Q: The target is an RES domain-containing protein from Cytophagales.

Target sequence: MLLYRLGKAPYISDTSGQGGLYYGGRWHKIGSQILYTAEHLSLAKLEVLANSPVLPRNYFALTLEIPDGTPFRQIDAADLPANWQQVPYPAELAEIGRAWLDEGRHWVLRVPSAHAPSEWNYLFNPLHPDHTRLLRTVTLEPHPFDARLK

Starting minibinder: QLLDDADFEQFAADARFILKRQPDSPAMQELVALIDKAEKIGQKNLSKKDKKRFDFLKRGWDLANF

Backbone model:
């Protein structure tokens, strides 16, 4: 199955999840290695647009592949706090990701997107043995944003 | 390493936007403070200490891909 990230050079092709050592996020606390991907390129674009007050520039689309039928742990939106899509989002979301990473059983955590809650983001534990073994880079291409999107 | 004016402006706008939405991040607070300083005095005029810290946080930003 194909998965997508958007980002800038030089580190968009880096799949180590080392950014989580510097900054926290919706599904992780600062100090954790984690890699975020979206199930659709359009969903990855929504993630960037939601965090960009101006038209995004100099972005690349990274297409990744994992084996079909890769097992994952899933988080259902019905089990989340009622305010899980709000900004600021509740700290419970980052605690869910921390617990999954610390347990270390599943390579993948499948979470609902706050921007399209019937669609999925796929989070990766880079320290899981499947990460280097099974994650493949398919393409890395410049990805311009149409001016009408801002 | 100096960002060109357009890249710096986009980075500054994005960093401030994220901090406003998630104000309890010390790393984001420090980043925005360094951005404010770089805007005031120019990126090339940051002290060696501030430039090193800015580059460290910029690297983490690029690795995180907000």
């Amino acid at each position: 199955m194909l998965l997508y990230r958007l980002g800038k050079a030089p580190y968009i092709s880096d799949t180590s999840g080392q950014g989580g050592l510097y900054y926290g996020g919706r599904w992780h606390k600062i100090g954790s290695q984690i890699l975020y991907t979206a199930e659709h390129l359009s969903l990855a674009k929504l993630e960037v647009l939601a965090n960009s007050p101006v038209l995004p520039r100099n972005y690349f689309a990274l297409t990744l592949e994992i084996p079909d039928g890769t097992p994952f742990r899933q988080i259902d939106a019905a089990d989340l706090p009622a305010n899980w899509q709000q900004v600021p989002y509740p700290a419970e979301l980052a605690e869910i990701g921390r617990a999954w990473l610390d347990e270390g059983r599943h390579w993948v955590l499948r979470v609902p997107s706050a921007h399209a809650p019937s669609e999925w983001n796929y989070l990766f534990n880079p320290l899981h043995p499947d990460h280097t073994r099974l994650l493949r880079t398919v393409t890395l291409e410049p990805h311009p944003f149409d001016a009408r999107l801002k | 390493q100096l960002l060109d004016d357009a890249d710096f402006e986009q980075f500054a706008a994005d960093a401030r936007f994220i901090l406003k939405r998630q104000p309890d991040s010390p790393a984001m607070q420090e980043l925005v403070a360094l951005i404010d300083k770089a805007e005031k005095i120019g990126q090339k005029n940051l002290s060696k200490k501030d430039k090193k810290r800015f580059d460290f946080l910029k690297r983490g930003w690029d690795l995180a891909n907000f």

A: Every structure and binding outcome here is computed rather than measured.

Q: Is a binder with Gly60 to Ala, Asp62 to Tyr and Leu63 to Ala predicted to bind less well than the starting design?

A: No, about as well, so the starting design stays. In the binder's third helix, Ala60 rests against target Tyr22 and Tyr23, which glycine only grazes, and Tyr62 adds target Lys8. Ala63 gains a backbone hydrogen bond to target Arg5 but gives up leucine's packing on Tyr11, Asp14, Gln18 and Tyr22. The gains and losses may cancel.

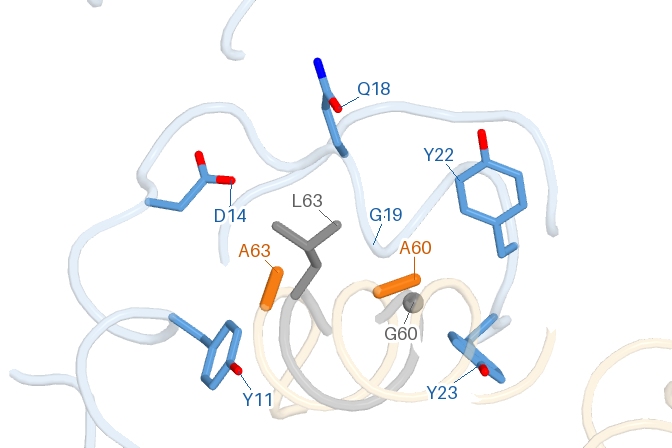
Leu63 to Ala and Gly60 to Ala near target Tyr11, Tyr22 and Tyr23, with old side chains gray, new ones orange and target residues blue. In every panel, a dashed line is a polar contact in that particular model; the text follows the consensus of the predictions, so the two can differ.

Q: True or false: with Arg21 to Ala, Leu31 to Met and Arg59 to Gly, predicted binding stays about equal?

A: False; it is worse. Ala21 loses arginine's hydrogen bond to the backbone of target Ala50, and Gly59 loses those to target Tyr11 and Tyr22. Met31, like leucine, only brushes target Tyr23. Removing the long hydrogen-bond donors is a plausible cause.

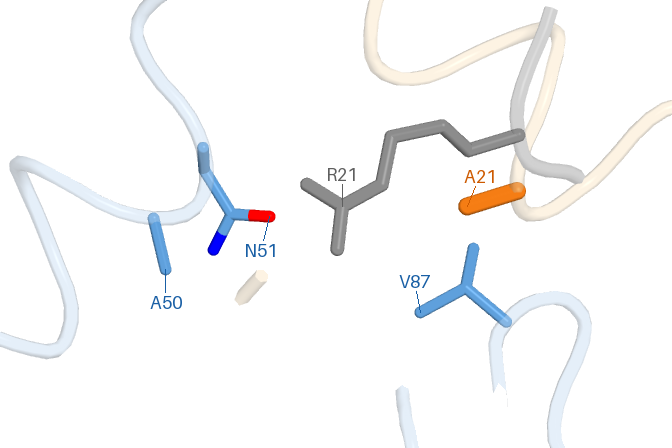
Arg21 to Ala beside target Ala50, Asn51 and Val87.

Q: Are Arg59 to Tyr, Asp62 to Ser and Ala64 to Thr bad news for binding?

A: Yes, predicted binding suffers greatly. Tyr59 and Ser62 still lie against target Tyr11, and Thr64 adds target Tyr23. However, Arg59's hydrogen bonds disappear, as does the one from binder Asn65 to the backbone of target Lys8. The added packing apparently cannot compensate.

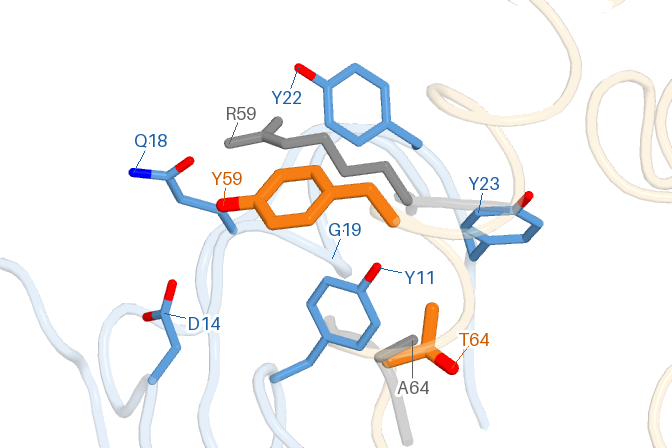
Arg59 to Tyr and Ala64 to Thr near target Tyr11, Gly19, Tyr22 and Tyr23.

Q: Does the mutant with Asp14 to Lys, Arg59 to His and Leu63 to Gln retain less affinity?

A: No, it is predicted to hold more, and becomes the best design so far. Where aspartate hardly reaches the target, Lys14 lies against its Pro53 and hydrogen-bonds to its Tyr59. That longer reach may outweigh the losses: His59 touches target Tyr22 without arginine's hydrogen bonds, and Gln63 keeps only target Tyr11 and Gln18.

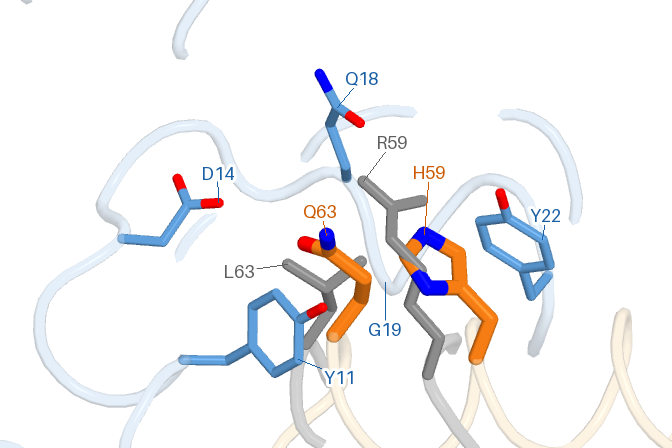
Leu63 to Gln and Arg59 to His near target Tyr11, Gln18 and Tyr22.

Q: Building on that, does a mutant with Gln10 to Phe, Arg21 to Tyr and Leu31 to Phe bind less well?

A: Yes, far less well in the prediction. Phe10 gains broad contact, including target Val54, Pro56 and Arg57. But Tyr21 lacks the hydrogen bond to target Ala50, and Phe31 loosens the contact with target Tyr23 that Leu31 now makes. More packing in one place need not improve the whole.

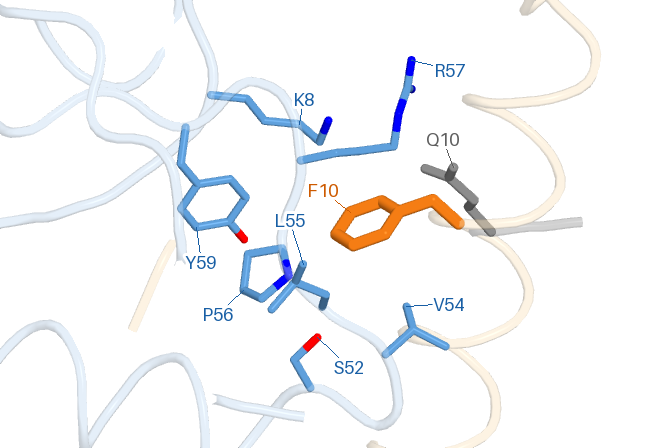
Gln10 to Phe among target Lys8, Val54, Pro56, Arg57 and Tyr59.

Q: Claim: the mutant with Arg21 to Pro, Leu31 to Met and Phe56 to Gln about equals the best design so far. True or false?

A: False; predicted binding is far worse. Met31 still meets target Tyr23, but Pro21 and Gln56 make no lasting contact, and the binder shifts, taking its Phe17 off target Asn51 and Pro53. Proline, lacking a backbone NH, may also disturb the first helix.

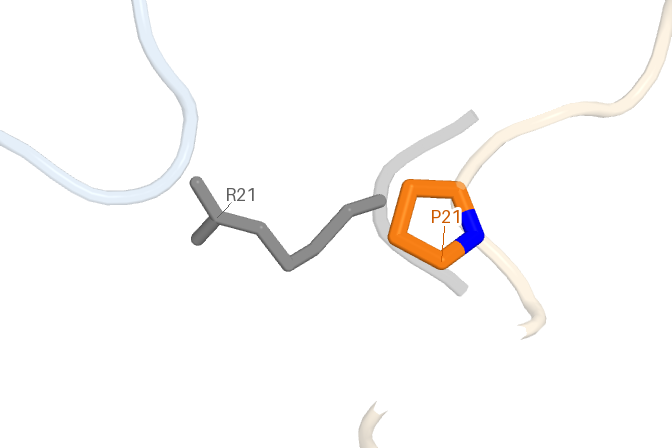
Arg21 to Pro, with the old binder laid onto the new pose.

Q: Do Ala13 to Arg, Lys14 to Gln and Leu57 to Ile spell trouble?

A: Yes, modelled binding drops sharply. Arg13 reaches target Val54, and Ile57 keeps the backbone hydrogen bond to target Tyr23. Gln14 trades the bond to target Tyr59 for one to the Asn51 backbone, while binder His59 leaves target Tyr22. These modest exchanges don't clearly explain so large a drop.

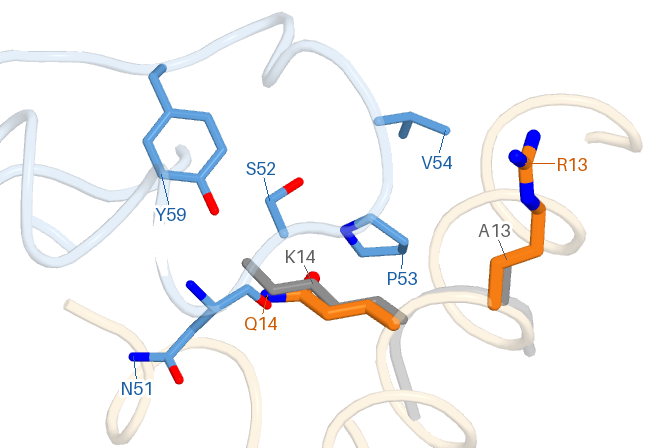
Lys14 to Gln and Ala13 to Arg near target Asn51, Pro53, Val54 and Tyr59.

Q: Is less affinity retained with Arg21 to Leu, Ala27 to Val and Trp61 to Phe?

A: Yes, less is predicted. Val27 and Phe61 both preserve contact with target Tyr23. Leu21 still touches target Val87, but a hydrocarbon side chain cannot donate a hydrogen bond to the target's Ala50 backbone, which may contribute to the decline.

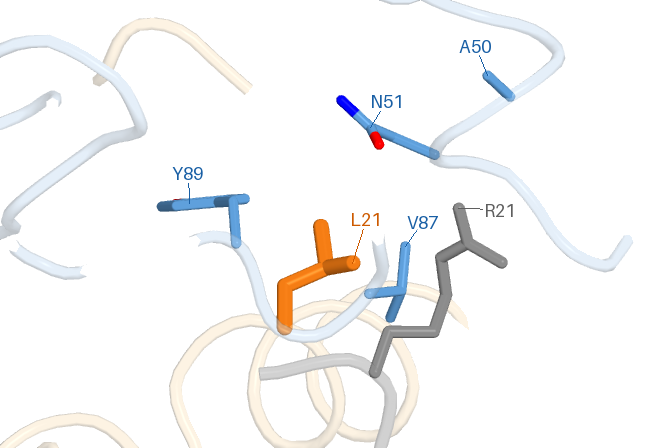
Arg21 to Leu beside target Ala50, Val87 and Tyr89.

Q: Does the mutant with Phe17, Phe56 and Phe66 each changed to Leu bind less well?

A: Yes, it is predicted to bind far less well. Leu17 lets go of target Asn51, Ser52 and Pro53, and Leu56 leaves target Tyr22. The binder moves, and its residue 66 goes from target Tyr23 to a patch around Tyr36. The flat rings may help hold the original placement.

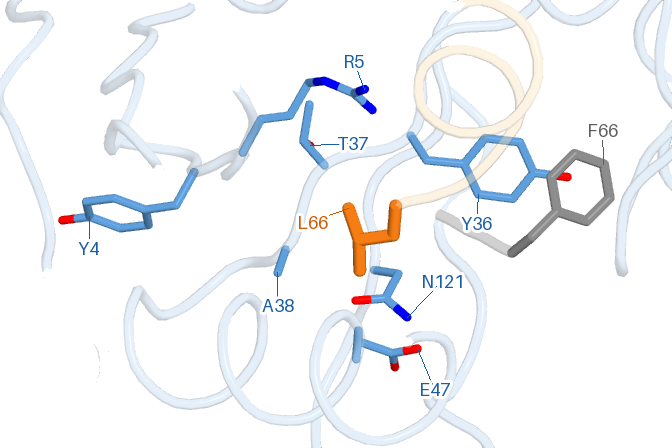
Phe66 to Leu near target Tyr36, Thr37, Ala38 and Glu47, with the old binder laid onto the new pose.

Q: True or false: Gln10 to Met, Phe17 to His and Ala27 to Arg leave binding about the same?

A: False; computed binding is much weaker. Arg27 lies against target Tyr22 and Tyr23, but the binder sits differently, and neither Met10 nor His17 finds a stable partner. Histidine's smaller, more polar ring may be a poor substitute against target Pro53.

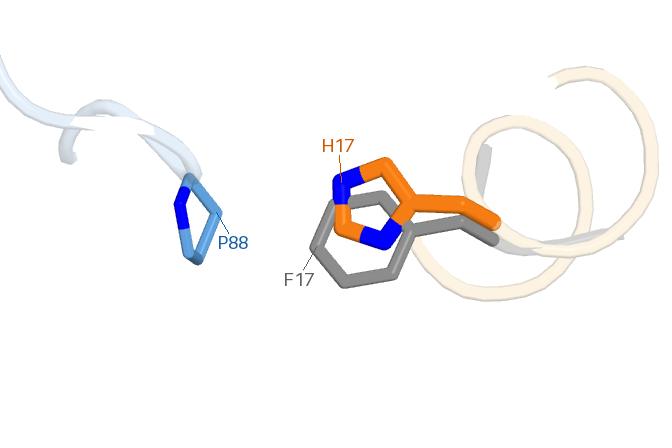
Phe17 to His with target Pro88, the old binder superimposed on the new pose.

Q: Are Gln22 to Leu, Leu31 to Ile and Asn65 to Val bad news?

A: Yes, predicted binding suffers badly. Leu22 cannot make glutamine's hydrogen bond to the backbone of target Tyr89, and Ile31 draws away from target Tyr23. Val65 finds target Tyr36, but binder His59 and Gln63 lose their packing, suggesting a less securely seated third helix.

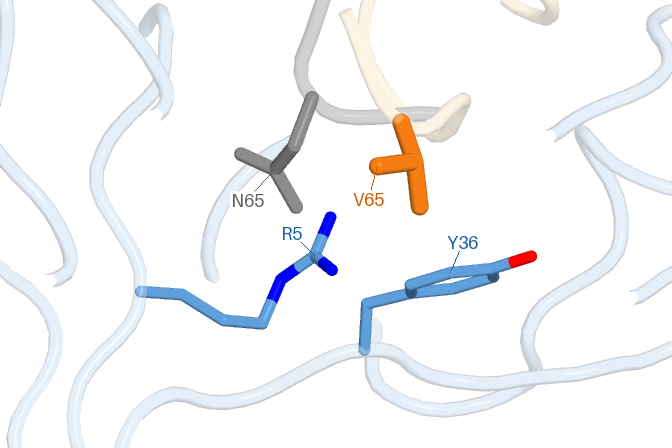
Asn65 to Val near target Arg5 and Tyr36, with the old binder laid onto the new pose.

Q: Does the mutant with Phe17 to Val, Met28 to Tyr and Leu31 to Tyr retain less affinity?

A: Yes, far less is expected. Val17 loses the target stretch from Asn51 to Pro53, both new tyrosines merely skim target Tyr23, and the binder changes position. Valine may be too short to replace the ring, and the tyrosines may fit poorly.

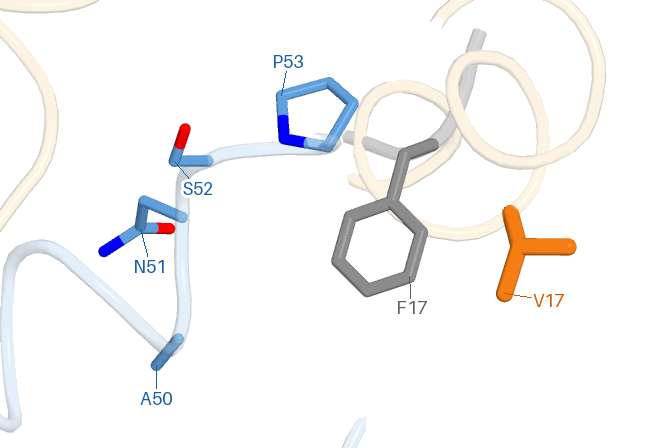
Phe17 to Val beside target Asn51, Ser52 and Pro53.

Q: With Phe17 to Asn, Gln22 to Met and Ala64 to His, does the design bind less well?

A: Yes, far less well by prediction. Beforehand, these binder residues touch target Pro53, Tyr89 and Gly19, respectively. The mutant cannot be placed reliably on the target, so there are no new contacts to interpret.

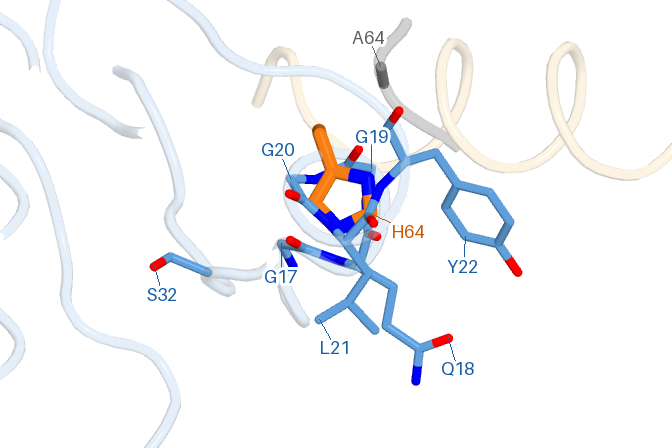
Ala64 to His near target Gln18, Gly19 and Tyr22, with the mutant laid onto the earlier design's pose.

Q: Claim: Phe17 to Tyr, Leu31 to Ile and Asp62 to Arg make little difference. True or false?

A: False; predicted binding is far worse. Tyr17 keeps target Asn51 and Pro53, and Arg62 keeps target Tyr11. Yet Ile31 loosens on target Tyr23, and binder His59 and Gln63 lose their packing, as in the earlier Ile31 mutant. The added hydroxyl therefore can't be singled out.

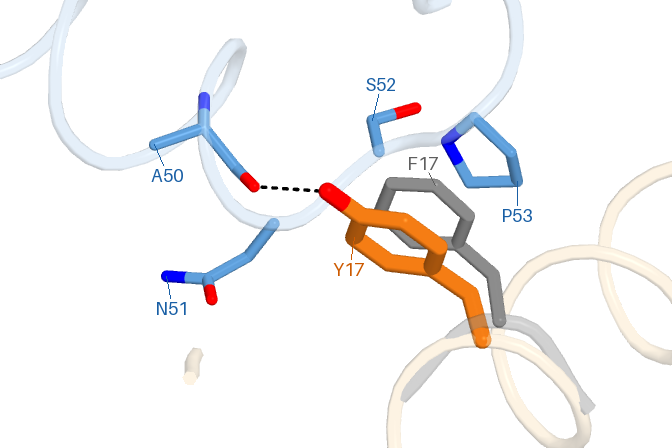
Phe17 to Tyr beside target Asn51, Ser52 and Pro53.

Q: Are Ser25 to Asn, Gly60 to Leu and Trp61 to Phe bad news for binding?

A: No, good news: predicted binding rises, and this becomes the best design so far. Unlike serine, Asn25 engages the target, hydrogen-bonding to its Tyr22 backbone and touching Ile30. Leu60 nestles against target Gln18, Gly19, Tyr22 and Tyr23, apparently filling space that glycine leaves empty, while Phe61 keeps target Tyr23. Binder Asp4 and Asp7 also gain salt bridges to target Arg57 and Lys8. The credit can't be divided among the changes.

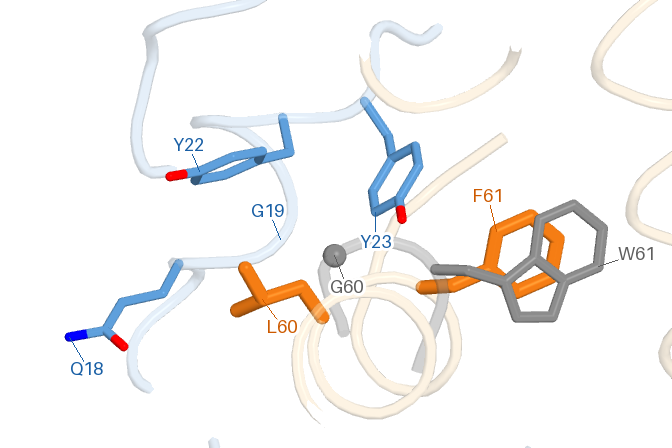
Gly60 to Leu and Trp61 to Phe near target Gln18, Gly19, Tyr22 and Tyr23.

Q: From there, do Lys14 to Ser, Ala64 to Tyr and Asn65 to Ser leave less affinity?

A: Yes, less is predicted. Ser14 loses the hydrogen bond to target Tyr59, and Ser65 loses those that Asn65 now makes to the backbone of target Ile34 and Tyr36. Tyr64 adds target Gly24, but the serines seem too short to preserve those polar links.

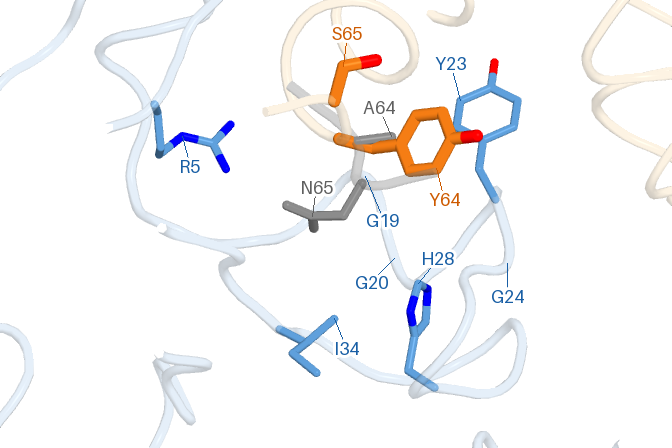
Asn65 to Ser and Ala64 to Tyr near target Arg5, Tyr23, Gly24 and Ile34.

Q: Does the mutant with Ile18 to Val, Ala27 to Leu and Leu31 to Asn bind less well?

A: Yes, modelled binding is far weaker. Leu27 keeps target Tyr22 but loses Tyr23, and binder Arg21 loses its bond to target Ala50. Binder positions 18 and 31 have little target contact before or after, so they may matter through packing within the binder.

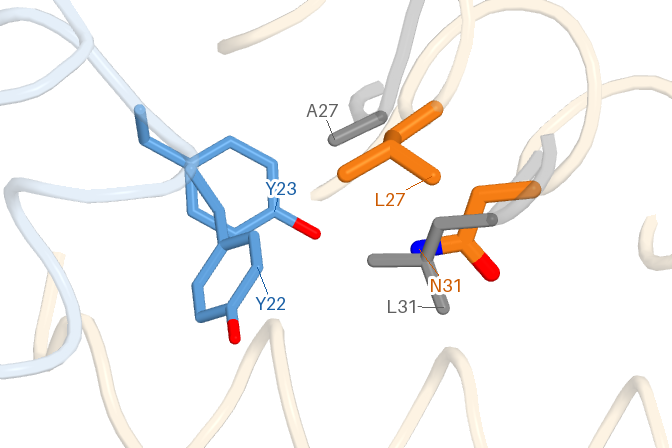
Ala27 to Leu and Leu31 to Asn beside target Tyr22 and Tyr23.

Q: True or false: the mutant with Lys14 to Leu, Phe56 to Tyr and Phe61 to Val about matches the best design so far?

A: False; it is predicted to bind far worse. Tyr56 adds a hydrogen bond to target Tyr22, and Val61 still touches target Tyr23. But Leu14 cannot bond to target Tyr59, and binder Arg21 and Ala27 lose their links to target Ala50 and Tyr23, which may outweigh the gain.

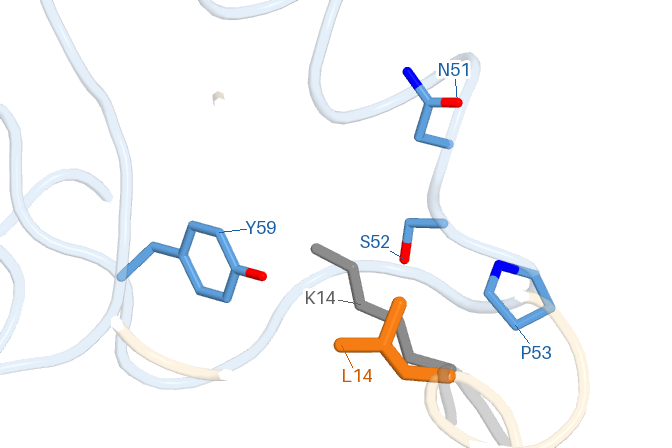
Lys14 to Leu near target Asn51, Pro53 and Tyr59.

Q: Which design is best overall?

A: The one combining Asp14 to Lys, Ser25 to Asn, Arg59 to His, Gly60 to Leu, Trp61 to Phe and Leu63 to Gln. Its interface is confidently modelled, and it is predicted to bind far better than the start.

Its sequence: QLLDDADFEQFAAKARFILKRQPDNPAMQELVALIDKAEKIGQKNLSKKDKKRFDFLKHLFDQANF

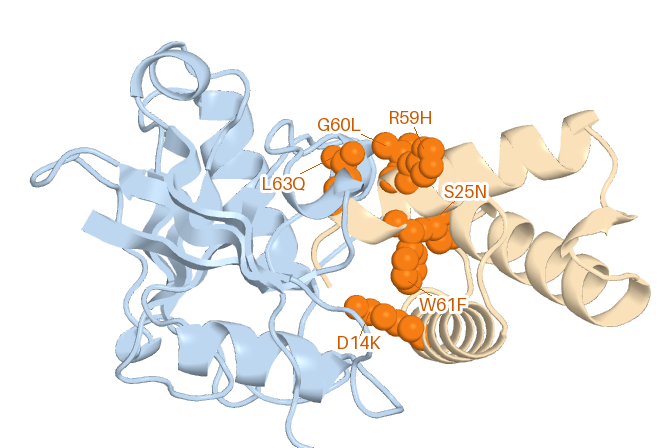
The final complex, with the target pale blue, the binder pale orange and side chains that differ from the start as orange spheres.

Q: What does this target want from a binder?

A: The changes come in groups, so preferences at single positions are inferences. The predictions favor surrounding target Tyr22 and Tyr23 with nonpolar binder side chains: a small Ala27, Met28, Leu57, a space-filling Leu60, and rings at 56, 61 and 66. They also favor binder Phe17 against target Asn51 and Pro53.

Around that packing, they favor polar groups with enough reach: Lys14 to target Tyr59, Arg21 to the target's Ala50 backbone, and Gln22, Asn25, Gln63 and Asn65 to other target backbone groups. Binder Asp4 and Asp7 complement the target's positive Arg57 and Lys8.

They disfavor combinations that replace binder Phe17, Arg21, Lys14 or Leu31, enlarge Ala27 or put proline in the first helix, even when new contacts appear elsewhere.